Client: A phenylalanine stands out in one helix of my target, a bacterial nucleotidyltransferase domain-containing protein.

The target: MIRYKMIPEDIHKKIAFLAGILSKDPNIIFSYLFGGLLKDNPNPLSDVDVAVYVKNVKKMDYLQLFGDIANVLGTDEIDMVILNTAQLSLAGRILQARKVLVDKDPFLRHKYESTVLREFFDFKIKERDILKRRYGIG

My starting minibinder: DEEKEEKFYELFEVLRDDVELLVRAVINGEDDSFIKKLANDIIEVFEDLSKISPDGSEFFREMIKYLKKYLNDDEFWYFFLYALFKFFNEILEQ

Backbone model:
């Protein structure tokens, strides 16, 4: 099933309000907006892509948080990523083009971003070397 | 206090690691967009340093302005790294 609903016309106003709501959740340390809404000309059928980094993943109620975000935004066309457990390739791509919505611990956020970007870069280099060895390129 | 001092030191470690990554990305010939992303991350670290260091906030603001000036320059990495080197030397001399 592909998206059938357009994002609300006032989505940017609701995103600002969402940042305030997410800030009040004691389990959320920082959060990003990423994906299609950051592009210069967003597709009206784009998901609202939200990433969260939480203090305790095991105490997190994913469906409750998803529902809270959907209610605030007035759409269930959202994609929520839990940064704590995200695959490196996804986390690295998110960090290349994201907007910070919530930042309760800038030191932890900077350390997280530095670590992920370094590991993502190292992964890209290893992938490139494997392709060279497998195909004899260069 | 000790907690603020520890966080300040941790942020310097992040800064050092980010600078090392930027240098590696430049030497390795990575895409300009990736290199500029790394440079912007370094600027964000300076912005957060300025928030916790009110006595030095004007210094950090001038440093941020200087670093941003070169982001669109064809040789920005040379001037950007030179500015960072000068910053570290000034901090270490105190």
């Amino acid at each position: 099933m592909i998206r059938y609903k357009m994002i609300p016309e006032d989505i940017h106003k609701k995103i600002a309000f969402l940042a305030g709501i997410l800030s009040k959740d004691p389990n959320i340390i920082f959060s990003y907006l990423f994906g299609g809404l950051l592009k210069d000309n967003p597709n009206p059928l784009s998901d609202v892509d939200v990433a969260v980094y939480v203090k305790n993943v095991k105490k997190m109620d994913y469906l409750q948080l998803f529902g809270d975000i959907a209610n605030v935004l007035g759409t269930d066309e959202i994609d929520m990523v839990i940064l704590n457990t995200a695959q490196l390739s996804l986390a690295g791509r998110i960090l290349q083009a994201r907007k910070v919505l919530v930042d309760k611990d800038p030191f932890l956020r900077h350390k997280y971003e530095s670590t992920v970007l370094r590991e993502f870069f190292d992964f890209k280099i290893k992938e490139r070397d494997i392709l060279k060895r497998r195909y004899g390129i260069g | 206090d000790e907690e603020k001092e520890e966080k300040f030191y941790e942020l310097f470690e992040v800064l050092r690691d980010d600078v090392e990554l930027l240098v590696r990305a430049v030497i390795n010939g990575e895409d300009d967009s990736f290199i500029k992303k790394l440079a912007n991350d370094i600027i964000e670290v300076f912005e957060d340093l300025s928030k916790i260091s009110p006595d030095g906030s004007e210094f950090f603001r001038e440093m941020i302005k200087y670093l941003k000036k070169y982001l669109n320059d064809d040789e920005f990495w040379y001037f950007f790294l030179y500015a960072l080197f000068k910053f570290f030397n000034e901090i270490l001399e105190q």

Consultant: That is the target's Phe121, in a helix mixing greasy and charged side chains. Every structure and outcome here is a computed prediction, with no experimental check.

Client: The first step is K7R/R24E, in the binder's first helix. The start has no reliable pose, so no old contacts can be assigned. Is the variant predicted to be the better binder?

Consultant: No, predicted worse. It has no reliable pose either, so contacts cannot explain why. The start remains the parent, the design each step builds on and is compared with.

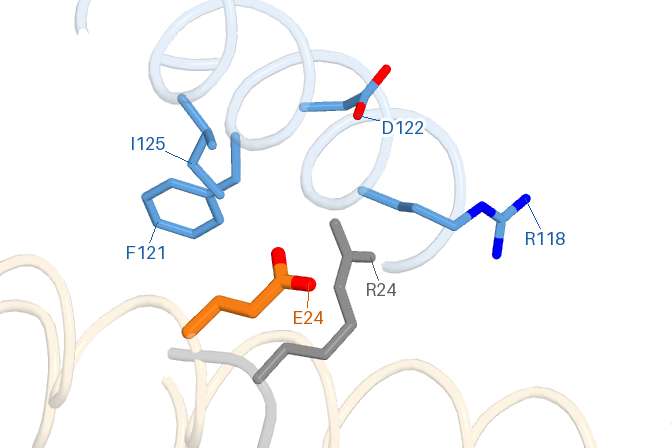
R24E near target Arg118, Phe121 and Asp122, with the old side chain gray, the new orange and target residues blue. The close-ups each come from a single predicted structure, whose polar contacts are dashed; the description keeps to bonds found in a majority of the models.

Client: Does E10Q, in the same helix and again without known contacts, improve binding?

Consultant: Yes, in the prediction, and it becomes the parent. A pose emerges, with Gln10 against the target's Phe107. A neutral amide probably suits that ring better than a carboxylate.

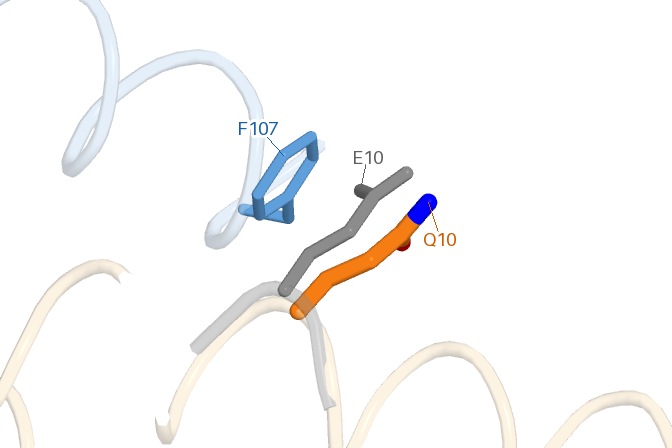
E10Q beside target Phe107.

Client: Binder Arg24 and Phe34, the latter in the second helix, both lean on target Phe121, and Arg24 forms a salt bridge with target Asp122. Tell me whether R24M/F34Q affects binding.

Consultant: It seems to: predicted binding weakens greatly, and the pose becomes uncertain. Trading an aromatic ring for a polar amide may strip cover from Phe121, though neither mutation is isolated.

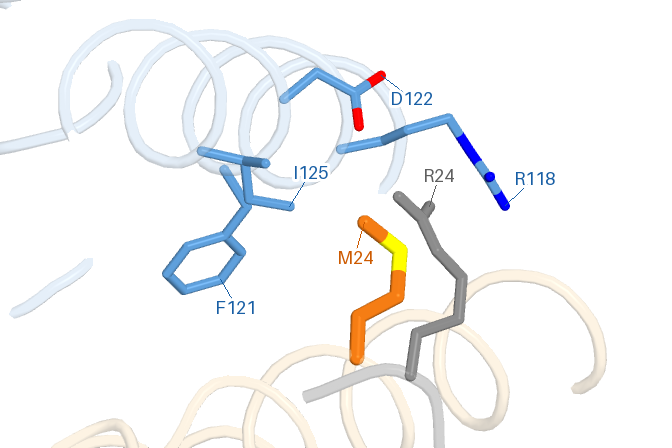
R24M with target Arg118, Phe121 and Asp122.

Client: Binder Gln10 rests on Phe107, while Ala25 and Leu38 only graze target Phe121 and Leu117. Is Q10R/A25F/L38E predicted to be better?

Consultant: No, far worse, with no dependable pose. A bulky ring may not fit at 25, or the new charges may suit their greasy neighbors poorly.

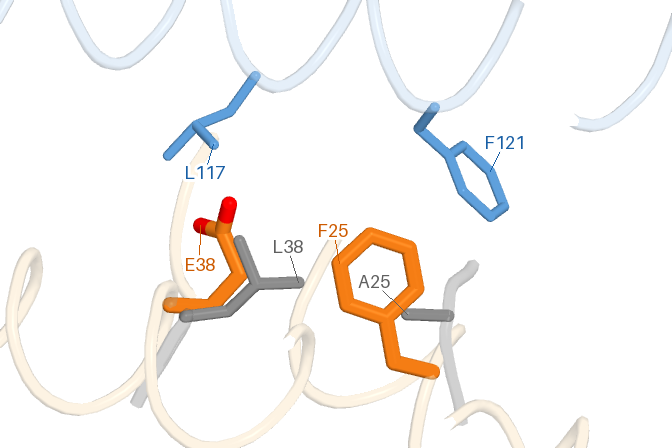
A25F/L38E laid onto the parent's pose, with target Leu117 and Phe121.

Client: In the second helix, Lys37 touches target Gln96 and hydrogen-bonds to Leu95's backbone, close to Arg98. Ser33 and the third helix's Lys69 have no lasting contacts. Does S33I/K37A/K69E improve binding?

Consultant: Yes, the predicted gain is large, and this is the new parent. Ile33 and Ala37 pack against Gln96, while Glu69 makes no steady contact. Binder Phe34 adds target Leu117 and Phe120, and binder Asp31 pairs with Lys124. Removing a positive charge near Arg98 and adding nonpolar surface may seat the helix better, but the three mutations share the credit.

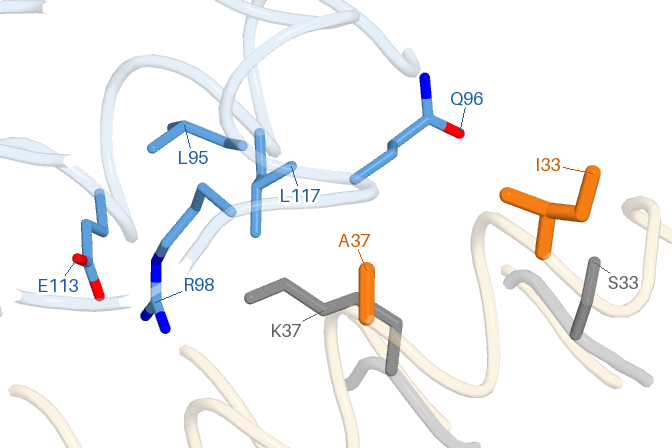
K37A/S33I with target Leu95, Gln96 and Arg98.

Client: Binder Asp17's backbone hydrogen-bonds to target Arg118, and Asp18 bonds to Ser114. Tell me whether D17I/D18A affects binding.

Consultant: It seems to: modelled binding falls sharply, and no clear pose remains. Alanine has no side chain able to bond to Ser114, and losing two acids beside a basic stretch may also hurt.

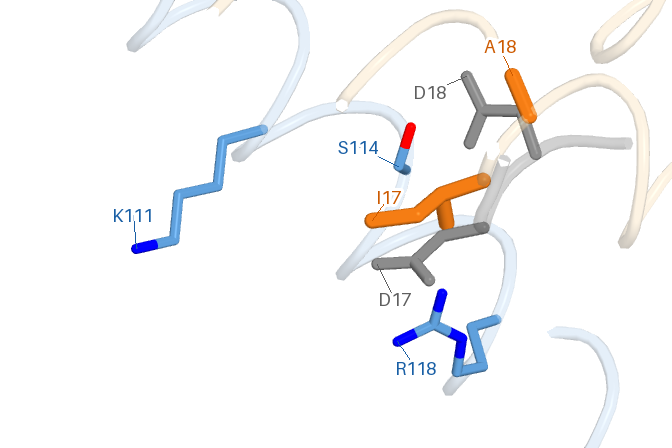
D17I/D18A with target Lys111, Ser114 and Arg118.

Client: Binder Glu20 has no steady partner, loop residue Asp31 pairs with Lys124, and Asp48 bonds to target His110 near Asp103. Is E20D/D31T/D48E predicted to be better?

Consultant: No, far worse. Asp20 gains a salt bridge to Arg118, but Thr31 merely brushes Gln96. Glu48 touches Pro106 instead of bonding to His110, still near Asp103's like charge. Binder Leu11 loses His110 and Val14 loses Phe107, so disturbed packing there may outweigh the new bridge.

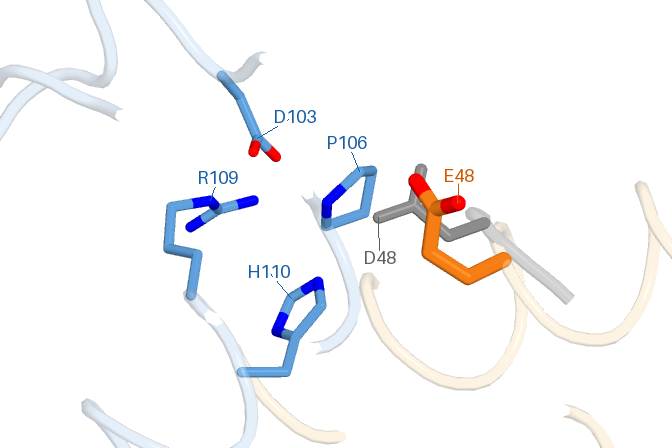
D48E with target Asp103, Pro106 and His110.

Client: Binder Gln10 and Leu11 both touch Phe107, and Leu11 also reaches His110. Does Q10M/L11R improve binding?

Consultant: No, it is predicted to make binding much worse. Both keep Phe107, but Arg11 misses His110, binder Val14 leaves Lys111, and binder Asp41 loses its bridge to Arg98. I suspect arginine is a poor substitute for compact leucine on this basic face, though Met10 may contribute.

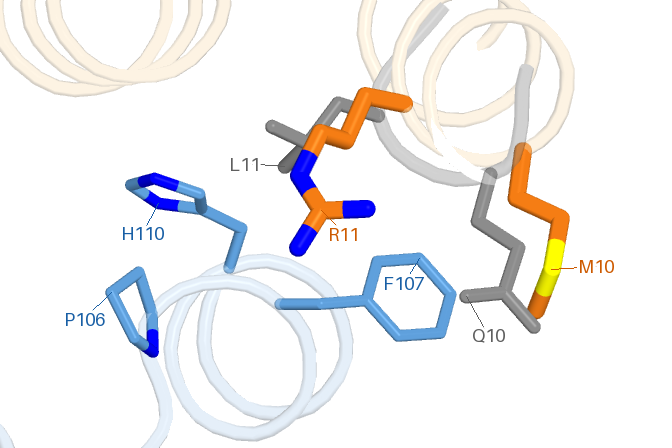
Q10M/L11R with target Pro106, Phe107 and His110.

Client: Phe59, in the binder's third helix, has no regular target contact. Tell me whether F59Y affects binding.

Consultant: It doesn't appear to in the prediction, so the parent stays. Tyr59 makes no steady contact either, presumably leaving its hydroxyl nothing to engage on the target.

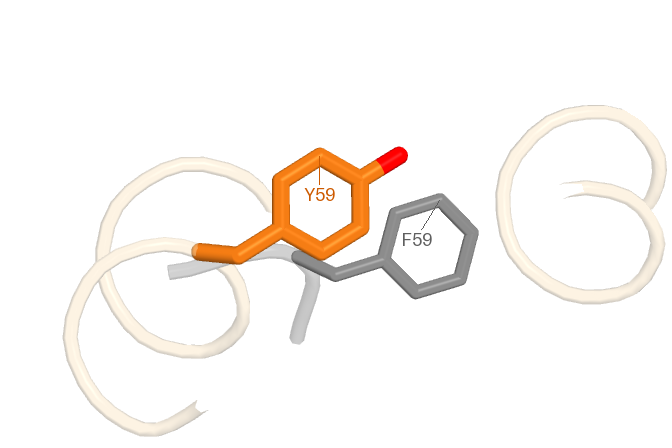
F59Y, with no target residue near enough to draw.

Client: Binder Asn28 lies against target Phe121 and Ile125, and Asp48 bonds to His110 near Asp103. Is N28A/D48S predicted to be better?

Consultant: Yes, predicted better, and it becomes the parent. Ala28 keeps Phe121 and its backbone bonds to target Arg128, while Ala25 now packs on Phe121. Ser48 keeps the His110 bond without a charge facing Asp103. Closer packing and less repulsion could both help.

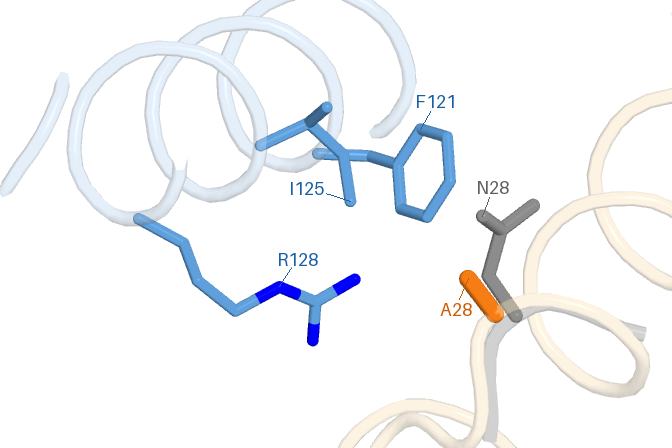
N28A with target Phe121, Ile125 and Arg128.

Client: Binder Arg24 touches Phe121 and pairs with Asp122, near Arg118. Asp31 pairs with Lys124, and Asp41 with Arg98 while pressing on target Glu113. Does R24E/D31E/D41T improve binding?

Consultant: No, it's predicted to be roughly neutral. Glu24 keeps Phe121 and pairs with Arg118, which Asp17's backbone releases. Glu31 has no steady partner, and Thr41 hydrogen-bonds to Glu113. Relief from like charges may offset the lost bridges.

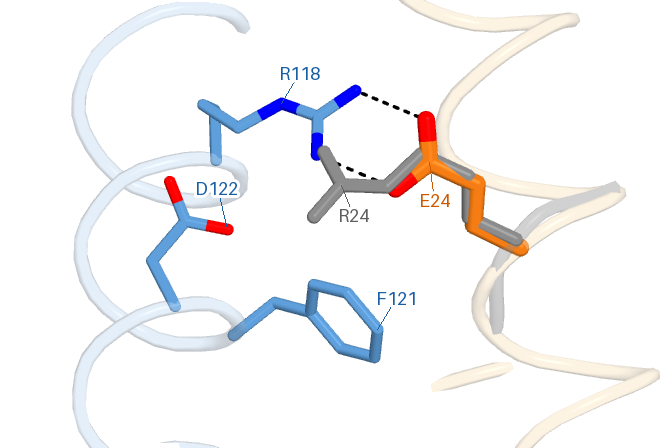
R24E with target Arg118, Phe121 and Asp122.

Client: Binder Ala37 sits against Gln96, and Ser48 bonds to His110. Tell me whether A37V/S48V affects binding.

Consultant: It seems to: predicted binding weakens. Val37 adds Leu117, and Val48 meets Phe107 but cannot hydrogen-bond to His110. Although binder Asp41 and Glu44 pick up His110, Leu11 loses it, Glu30 leaves Phe121 and Phe34 leaves Gln96. The branched side chains may shift the binder.

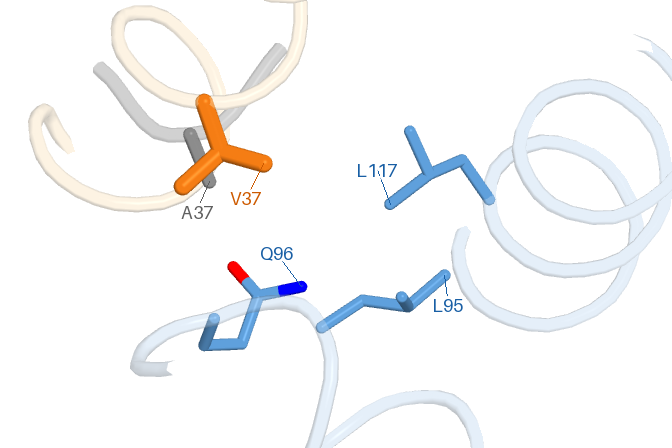
A37V with target Leu95, Gln96 and Leu117.

Client: With the parent's Arg24 still on Phe121 and Asp122, is R24E alone predicted to be better?

Consultant: No, predicted comparable. Glu24 again keeps Phe121 and switches to Arg118, at the cost of Asp17's backbone bond. With opposite target charges flanking this position, either sign apparently finds a partner.

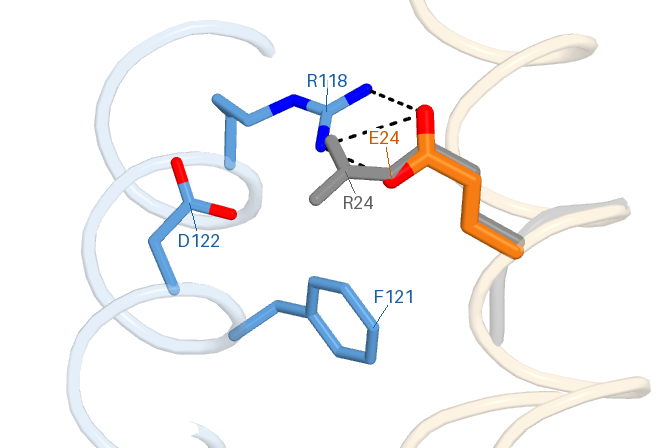
R24E alone, with target Arg118, Phe121 and Asp122.

Client: Binder Asp18 bonds to Ser114, Arg24 pairs with Asp122, and Asp41 with Arg98. Does D18T/R24E/D41T improve binding?

Consultant: No, the prediction is about level. Glu24 and Thr41 behave as before, and Asp31's bridge to Lys124 goes. Thr18 keeps the Ser114 bond, suggesting that hydrogen bonding matters more than charge at 18.

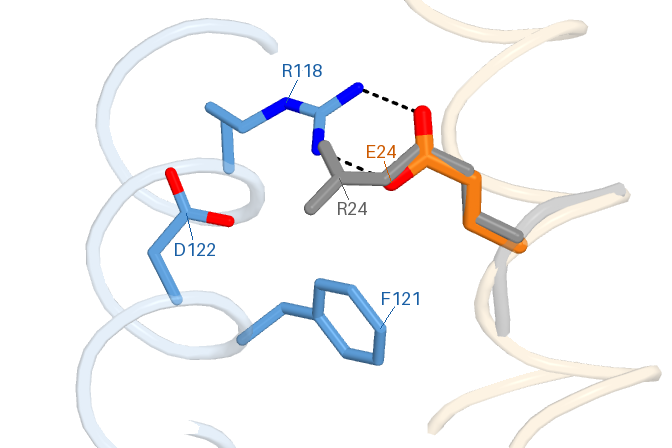
R24E from this combination, with target Arg118, Phe121 and Asp122.

Client: Leu21, in the binder's first helix, contacts target Leu117, Arg118 and Phe121. Tell me whether L21Q affects binding.

Consultant: It seems to: predicted binding weakens drastically. Gln21 retains only Arg118, Phe34 loses Leu117, and Ala28 loses Arg128. Asp17's new links to Ser114 and Arg118 don't compensate. This mutation stands alone, so it is good evidence that the pocket needs a hydrophobic side chain.

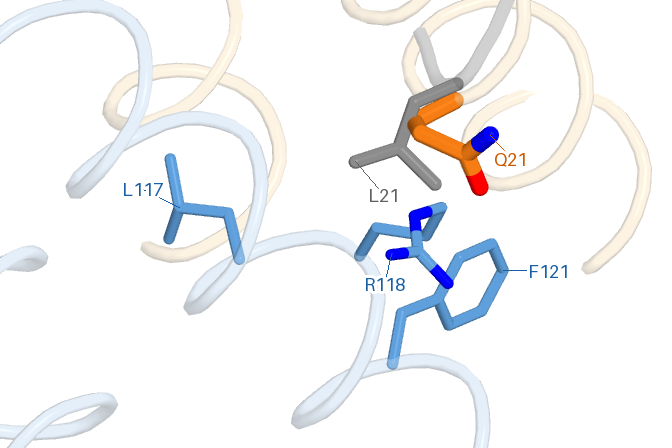
L21Q with target Leu117, Arg118 and Phe121.

Client: Binder Asp41 pairs with Arg98 beside Glu113, and Ser50 has no stable contact. Is D41T/S50A predicted to be better?

Consultant: No, predicted comparable, so the parent stays. Thr41 trades the salt bridge for a hydrogen bond to Glu113, probably an even exchange once repulsion is counted. Ala50 finds no partner.

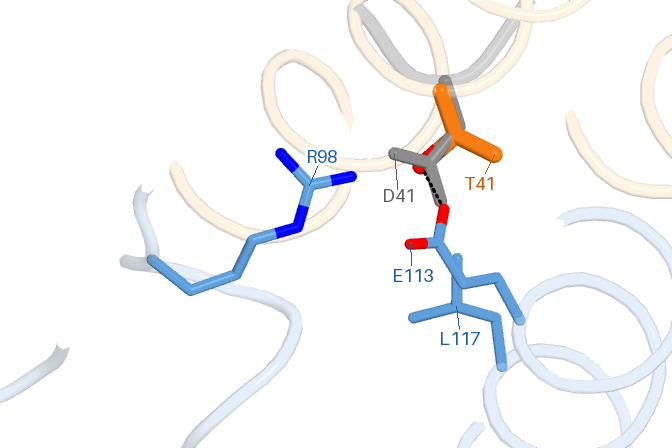
D41T with target Arg98, Glu113 and Leu117.

Client: Which design comes out best overall?

Consultant: The one carrying E10Q/N28A/S33I/K37A/D48S/K69E, predicted to bind far better than the start, with a confidently modelled interface.

Its sequence: DEEKEEKFYQLFEVLRDDVELLVRAVIAGEDDIFIKALANDIIEVFESLSKISPDGSEFFREMIKYLKEYLNDDEFWYFFLYALFKFFNEILEQ

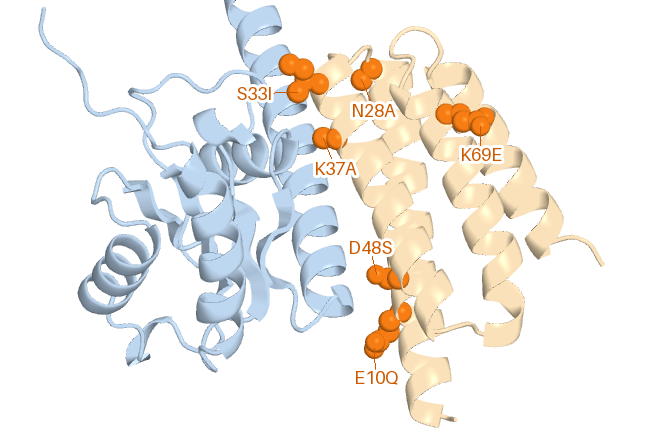
The final complex, target pale blue and binder pale orange, with side chains that differ from the start as orange spheres.

Client: So what does this target want from a binder?

Consultant: The predictions favor hydrophobic cover for its Leu117, Phe120 and Phe121, supplied by binder Leu21 and Phe34, with small alanines at 25 and 28. Ile33 and Ala37 suit the target's Gln96. Neutral Gln10 and nonpolar Leu11 and Val14 cover the stretch from Phe107 to Lys111. They also favor short hydrogen-bonding side chains at binder 18 and 48, for Ser114 and His110.

The surrounding salt bridges look negotiable: binder 24 takes arginine or glutamate, and 41 aspartate or threonine. Above all, avoid a polar residue at 21. On less direct evidence, avoid polarity at 34, charge at 10, 11 or 38, bulk at 25 or 37, lysine facing the target's Arg98, and an acid facing its Asp103.